Mutating a helical minibinder against a WYL domain-containing protein

The target was a bacterial WYL domain-containing protein, possibly a single domain of it. Its binding site was a largely nonpolar surface formed by several strands, the neighboring loops and a short stretch of helix.

Target sequence: MIVETPLKFVYKNWKNETKERTVVPIGVWHGKTEFHPEEQWFLKARDLEKGEERDFALLDIQKFVKA

Starting binder sequence, 94 residues: DDEDDPDLAMKELMEAIVILVKAVVLAKKGKISRKAIREKIRDGENFLNNYQRAIERRRREPGVSPRMRAILNLLQEFLNTAYEILSILKRLDQ

Folding the sequences together gives this model.
């Protein structure tokens, strides 16, 4: 699939490890996930490294970088 | 210029959304001053209004491809979400 609007950011995972992610954004939503039982805002996006959709907690995004 | 670059536009919109979400969380916890809340509201409103105008301007340009139209629609969805979060912040300032 051709990437239309790639987005790159540094993301802090549940182990407090940070890693740069490159994704194709799909949308932003408010709710819960299996791993985040507190209601909050998430970015739904296709993770280009993993080739699958993932939800990223906005509070765990540390900074955006140039794609 | 930069506002015609859809990749840059998406990045800037997401940066604004994250800033607004963090401001809402801090406001709910009482960890941000009312002055700082009002500054975030003012800056956010100006920022989002500029992007709304840029999207509308780009839609009116001749030769907008189906691909570009889909990108503009996606940017509009993110912008609408940003406005929603801004409204939450405004209610917390009252």
């Amino acid at each position: 699939m051709i990437v239309e609007t790639p987005l790159k950011f540094v993301y802090k995972n549940w182990k407090n490890e940070t890693k740069e992610r490159t994704v194709v954004p799909i949308g932003v939503w408010h709710g819960k996930t299996e791993f985040h039982p507190e209601e909050q805002w998430f970015l739904k996006a296709r993770d280009l490294e993993k080739g699958e959709e993932r939800d990223f907690a906005l509070l765990d995004i540390q900074k955006f970088v140039k794609a | 210029d930069d506002e015609d670059d859809p990749d840059l536009a998406m990045k800037e919109l997401m940066e604004a959304i994250v800033i607004l979400v963090k401001a809402v969380v801090l406001a709910k916890k009482g960890k941000i001053s009312r002055k700082a809340i009002r500054e975030k509201i003012r800056d956010g409103e100006n920022f989002l209004n500029n992007y709304q105008r840029a999207i509308e301007r780009r839609r009116r340009e001749p030769g907008v491809s189906p691909r570009m139209r889909a990108i503009l629609n996606l940017l509009q969805e993110f912008l609408n979400t940003a406005y929603e979060i801004l409204s939450i912040l405004k209610r917390l300032d009252q």

Helix 1 of the binder lay across target Leu7, Leu58, Leu59 and Phe64, while helix 3 covered the target strand from Pro25 to Val28 and reached target Trp41. All structures here were modeled, so every effect on binding is a prediction rather than a measurement. Each candidate was made from and compared with the baseline, the best design up to that point.

The first candidate, Val21Ala + Val25Met, scored far above the starting design and became the baseline. Binder Val21 had rested on target Trp41, whereas the smaller alanine met target Leu58. Methionine kept the valine's contact with target Leu59. Trimming one side chain and lengthening another a turn away may have seated the helix better, but neither mutation could be credited separately.

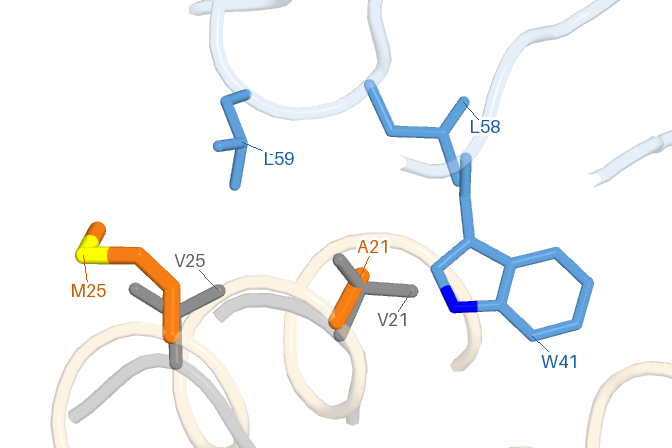
Val21Ala + Val25Met, with old side chains in gray, new ones in orange, and target Trp41, Leu58 and Leu59 in blue. Only one of the repeated predictions is pictured each time, with dashes for its possible hydrogen bonds; only those that persist from model to model count as bonds in the text.

Phe78Tyr was predicted to be harmful and was dropped. The phenylalanine had covered target Pro25, Ile26, Gly27, Val28 and Leu43. Tyrosine formed a hydrogen bond to the Gly27 backbone but packed only against Gly27 and Val28, suggesting that accommodating its hydroxyl cost more than the bond returned.

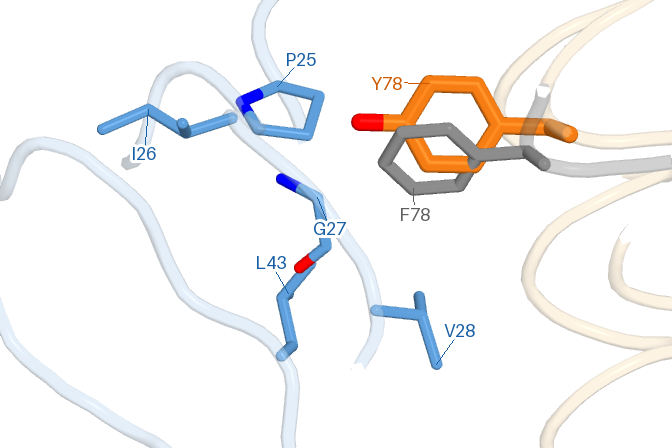
Phe78Tyr beside target Pro25 to Val28 and Leu43.

Ile71Met + Phe78Trp scored far below the baseline. Methionine kept the isoleucine's contact with target Val3 but lost Thr5, and of the patch that the phenylalanine had covered, tryptophan retained only target Pro25. Binder Met14 also left target Leu43. The larger ring probably fitted poorly, although either mutation could have contributed.

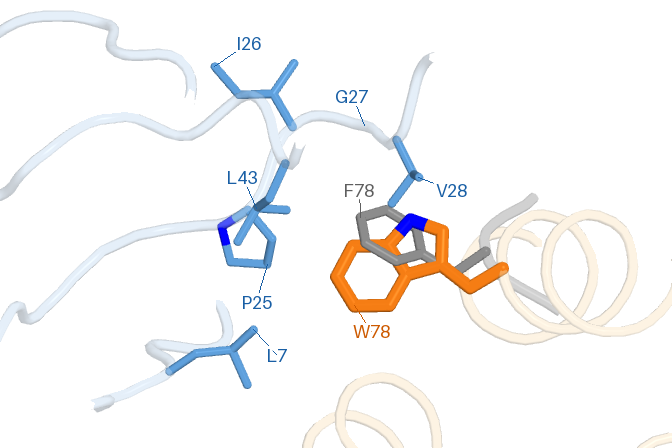
Phe78Trp with target Leu7, Pro25 to Val28 and Leu43.

Tyr51Phe was predicted to be helpful and was carried forward. Neither ring at this helix 2 position made steady contact with the target, and the only gain was a contact between binder Asp7 and target Pro6. Removing the hydroxyl may have improved the binder's own packing, but the contacts offered no clear explanation.

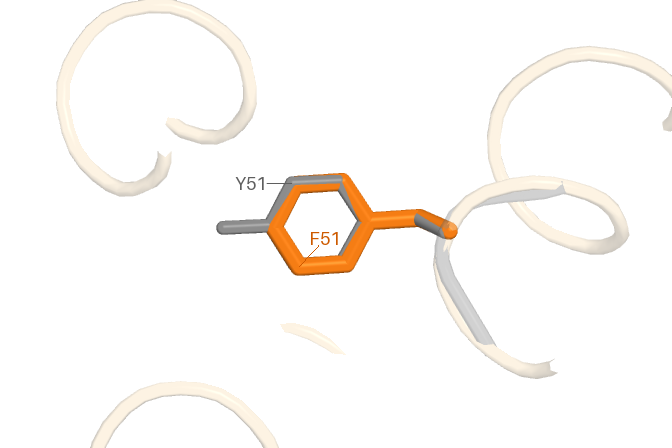
Tyr51Phe, with no target residue near enough to be drawn.

With Glu15Tyr + Ala70Tyr, the design scored far below the baseline. Binder Tyr15 lay against target Phe64 as the glutamate had, while binder Tyr70 lost the alanine's contact with target Met1. Elsewhere, binder Lys11 parted from target Val65. The added rings thus reached no new partners, though this did not account for the size of the loss.

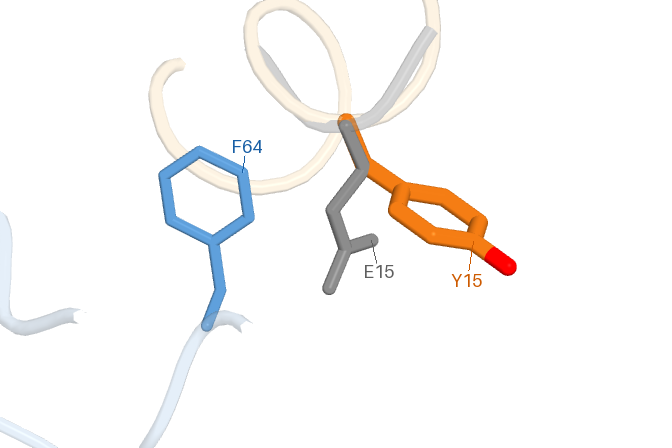
Glu15Tyr next to target Phe64.

Lys11Tyr + Arg67Leu scored about level with the baseline, which was retained. The lysine had touched target Phe64 and Val65. Tyrosine added target Leu7 and Lys66, along with hydrogen bonds to the backbone of target Lys8 and Val65. Binder position 67 stayed on target Met1, and binder Asp7 lost target Pro6. For this pair, extra contacts brought no net predicted benefit.

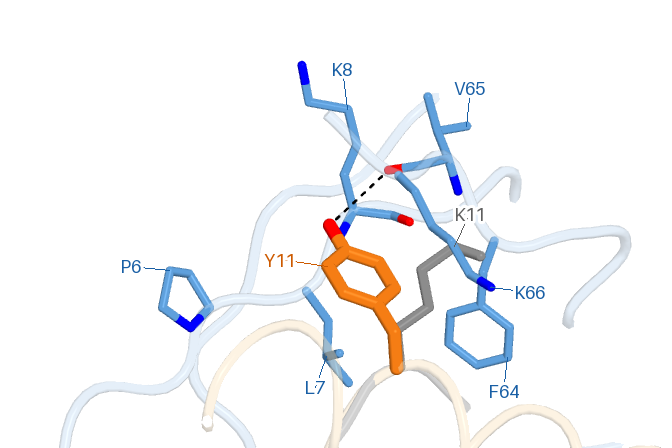
Lys11Tyr among target Pro6 to Lys8 and Phe64 to Lys66.

The prediction for Leu74Arg + Phe78Tyr was harmful. Arginine exchanged the leucine's contact with target Val3 for hydrogen bonds to the backbone of target Pro25 and Ile26. Tyrosine bonded to the backbone of target Ile26 and Gly27, but again covered less of the patch than phenylalanine. Polar groups give up water on entering an interface, so the new bonds may not have repaid the lost nonpolar packing.

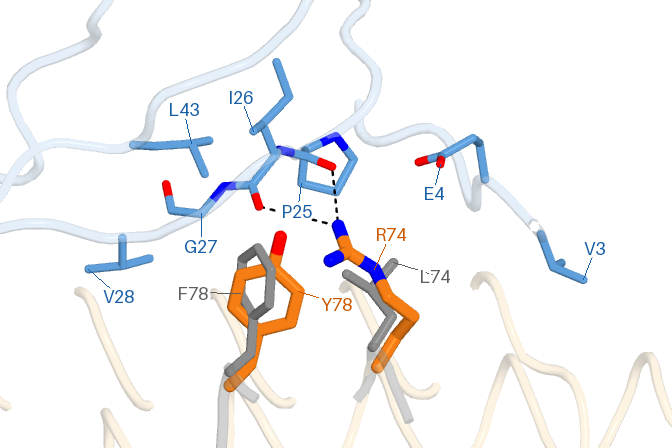
Leu74Arg + Phe78Tyr near target Val3, Glu4, Pro25 to Val28 and Leu43.

Met14Ile + Thr81Ile was predicted to be very harmful. The flexible methionine had reached target Leu7, Val28, Leu43 and Phe64, whereas binder Ile14 met only target Pro25 and Phe64. Binder Phe78 also lost target Leu43. Since binder position 81 kept target Val28 and Trp41, the shorter, branched residue at 14 was the likelier cause, though it was not tested alone.

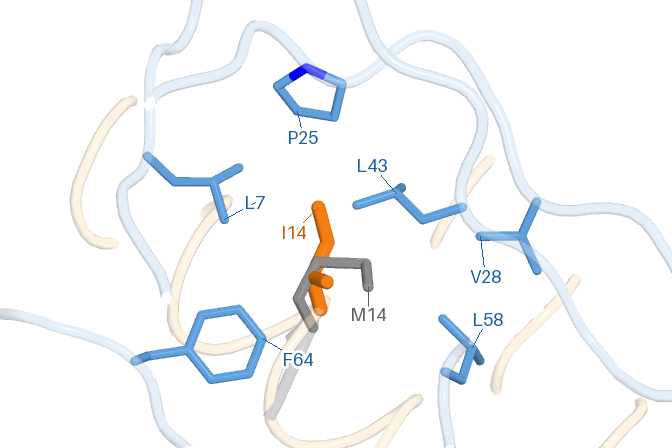
Met14Ile with target Leu7, Pro25, Val28, Leu43, Leu58 and Phe64.

Taken together, Met25His + Phe78His was predicted to be harmless, leaving the baseline unchanged. Binder His25 kept the contact with target Leu59, while binder His78 held only Gly27 of the target patch beneath it. Binder Met10 and Ile71 gained target Thr5, and binder Ile17 gained target Val28. Such a tie could mean either that both mutations were neutral or that their effects canceled.

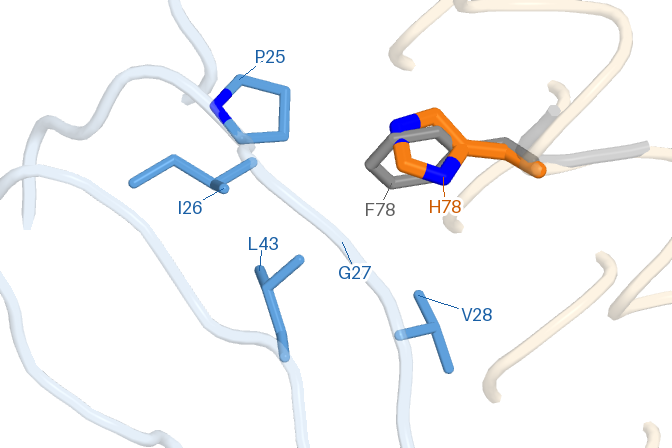
Phe78His, from Met25His + Phe78His, beside target Pro25 to Val28 and Leu43.

Met10Ile + Phe78His scored far below the baseline. Binder position 10 kept target Leu7 but exchanged target Pro25 for Thr5, and the histidine only grazed target Pro25, Ile26 and Gly27. Both original side chains had covered Pro25, so replacing them together probably left that strand poorly supported.

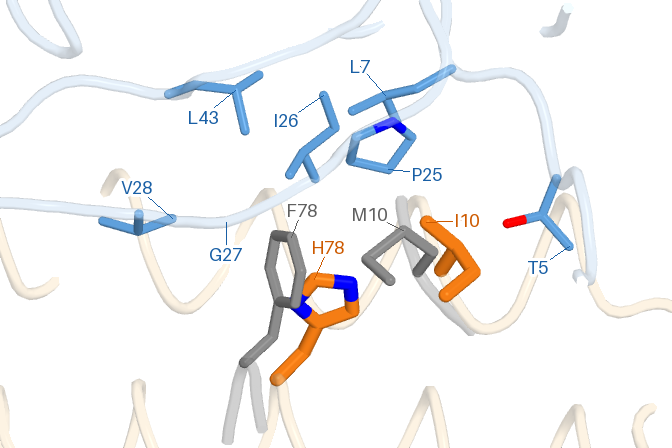
Met10Ile + Phe78His with target Thr5, Leu7, Pro25 to Val28 and Leu43.

On its own, Phe78His was predicted to be harmful. The smaller, more polar ring again rested only on target Gly27, giving up most of the phenylalanine's patch. This suggested that Met25His had offset a loss in the earlier pairing, whereas Met10Ile had deepened it.

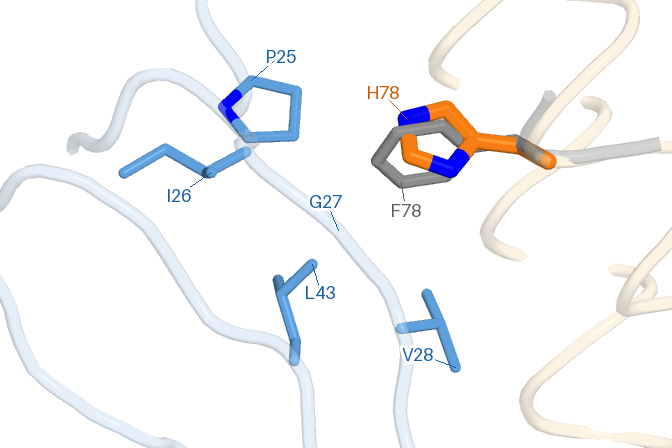
Phe78His alone, facing target Pro25 to Val28 and Leu43.

Glu84Asp scored much the same as the baseline and was not kept. Aspartate preserved the charge but, being one carbon shorter, no longer made steady contact with target Trp41. That contact appeared to contribute little.

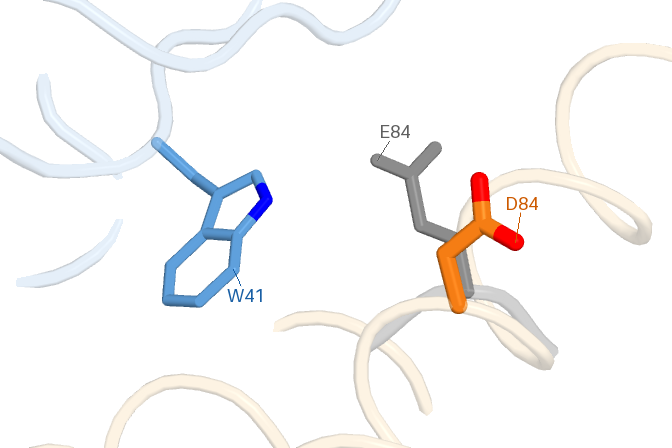
Glu84Asp near target Trp41.

Ile17Pro was predicted to be severely harmful. Both residues merely brushed target Leu58, but binder Ala21 now lost that leucine, and binder Phe78 lost target Ile26. Proline lacks the backbone hydrogen needed for regular helical bonding, so it probably distorted helix 1 in the middle of the binding face.

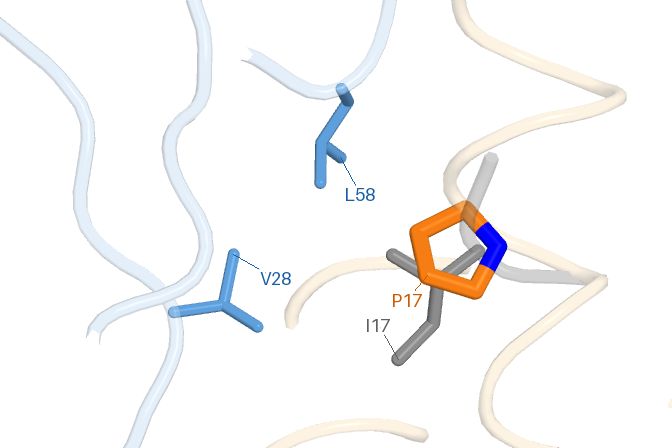
Ile17Pro with target Val28 and Leu58.

Met25His alone scored above the baseline and was carried forward. Histidine lay against target Leu59 as methionine had, and binder Met10 gained target Thr5. A partly polar ring may have suited this end of the interface, although the contacts changed too little to say. The result supported the idea that this mutation had earlier compensated for Phe78His.

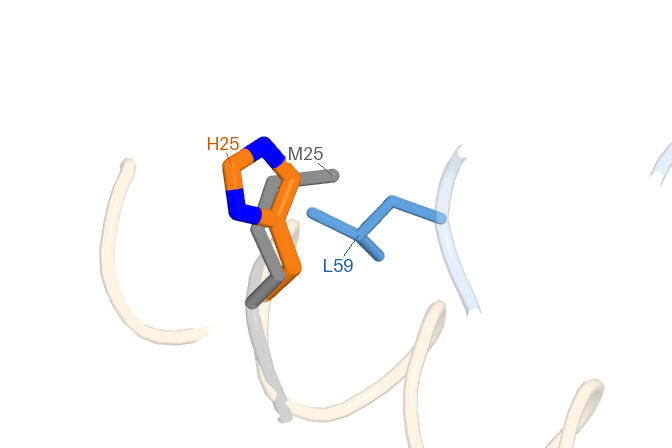
Met25His beside target Leu59.

Asp7Ala + Lys11Met was predicted to be helpful and gave a new baseline. Alanine kept target Thr5 and Pro6 and added a backbone-to-backbone hydrogen bond with target Glu4. That glutamate also gained a contact with binder Pro6 and a salt bridge with binder Arg67. Methionine retained the lysine's contact with target Phe64 but not Val65. Removing a negative charge may have let the acidic Glu4 approach, though the two mutations were not separated.

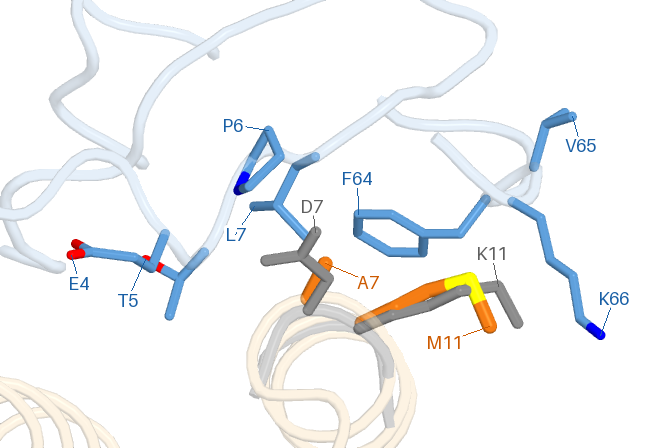
Asp7Ala + Lys11Met with target Glu4 to Leu7 and Phe64 to Lys66.

Met11Gln was predicted to be harmless, and methionine stayed. Glutamine, similar in length but polar, made the same contact with target Phe64, so this position did not seem to require a hydrophobic side chain.

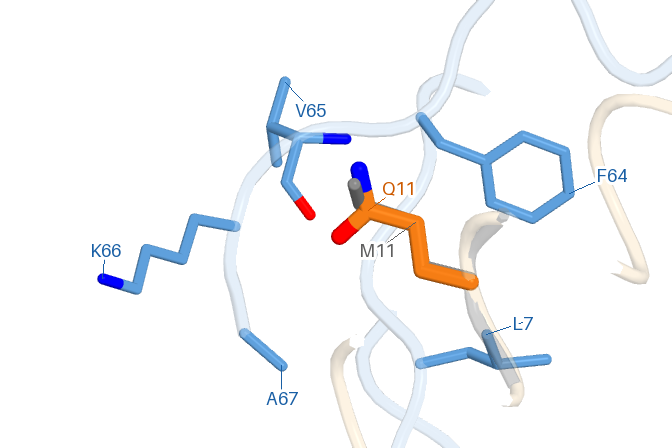
Met11Gln near target Leu7 and Phe64 to Ala67.

Lys22Ser + Ile88Leu scored on a par with the baseline and was not adopted. The lysine had leaned on target Leu59 and formed a hydrogen bond to the backbone of target Ile61, whereas serine scarcely reached Leu59. Binder position 88 lost its marginal contact with target Trp41, and the bond between binder Ala7 and target Glu4 disappeared. These interactions seemed dispensable, at least in this combination.

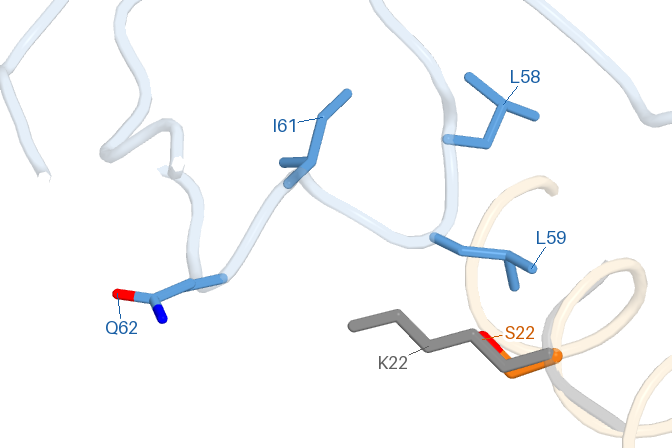
Lys22Ser beside target Leu58, Leu59, Ile61 and Gln62.

Ala7Phe + Val18Trp scored below the baseline. Tryptophan kept the valine's contacts with target Leu58, Ile61 and Phe64, added Gln62 and Lys63, and bonded to the backbone of Leu58 and Ile61. However, binder Ala21 and Lys22 lost their packing against target Leu58 and Leu59, respectively. Phenylalanine touched target Glu4 and Thr5 but gave up target Pro6 and the alanine's hydrogen bond. The added bulk may have displaced neighboring parts of the helix.

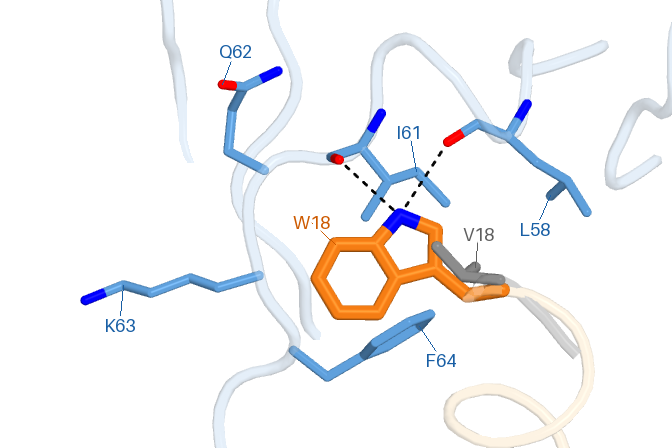
Val18Trp among target Leu58 and Ile61 to Phe64.

Glu15Leu + Ile85Ala was predicted to be harmless, and the baseline stood. Leucine still touched target Phe64, and alanine still reached target Trp41. That tryptophan gained binder Ala21 and lost binder Glu84, while binder Ala7 lost target Thr5. The interface appeared to absorb both changes through small adjustments.

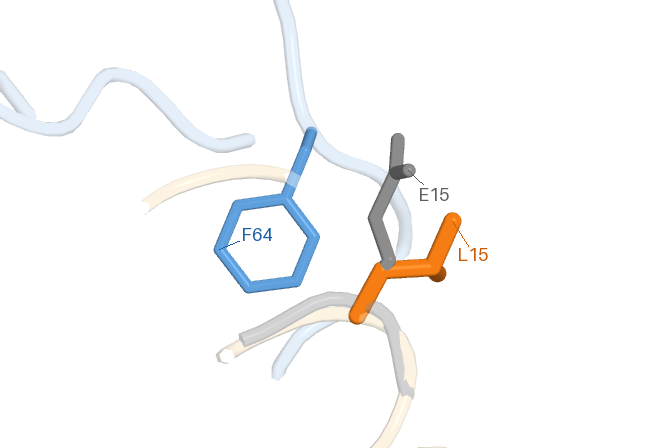
Glu15Leu against target Phe64.

The best design overall carried Asp7Ala + Lys11Met + Val21Ala + Val25His + Tyr51Phe. It scored far above the starting design, and its interface was predicted with confidence.

Final binder sequence: DDEDDPALAMMELMEAIVILAKAVHLAKKGKISRKAIREKIRDGENFLNNFQRAIERRRREPGVSPRMRAILNLLQEFLNTAYEILSILKRLDQ

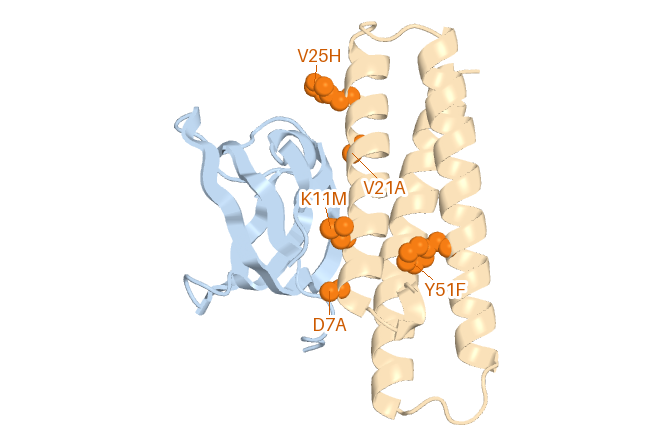
The final complex, with the target in pale blue, the binder in pale orange and side chains that differ from the start as orange spheres.

For this target, the predictions favored a closely fitted nonpolar center. Binder Phe78 covered target Pro25 to Val28 and Leu43, and was preferred to tyrosine, histidine and, in a paired test, tryptophan. Flexible methionines at binder positions 10 and 14 and a compact Val18 extended that surface across target Leu7, Leu58 and Phe64, although their support also came from paired mutations.

Around this center, the predictions favored a small Ala21 by target Leu58, His25 on target Leu59, a small, uncharged Ala7 near target Glu4, and Phe51 away from the interface. Binder positions 11, 22, 84 and 85 tolerated the substitutions tried. The changes to avoid were proline within helix 1, a polar or oversized ring at 78 and, less certainly, isoleucine at 10 or 14 and added aromatic bulk at 7, 15, 18 or 70. New hydrogen bonds brought no predicted gain when they came at the expense of the central nonpolar packing.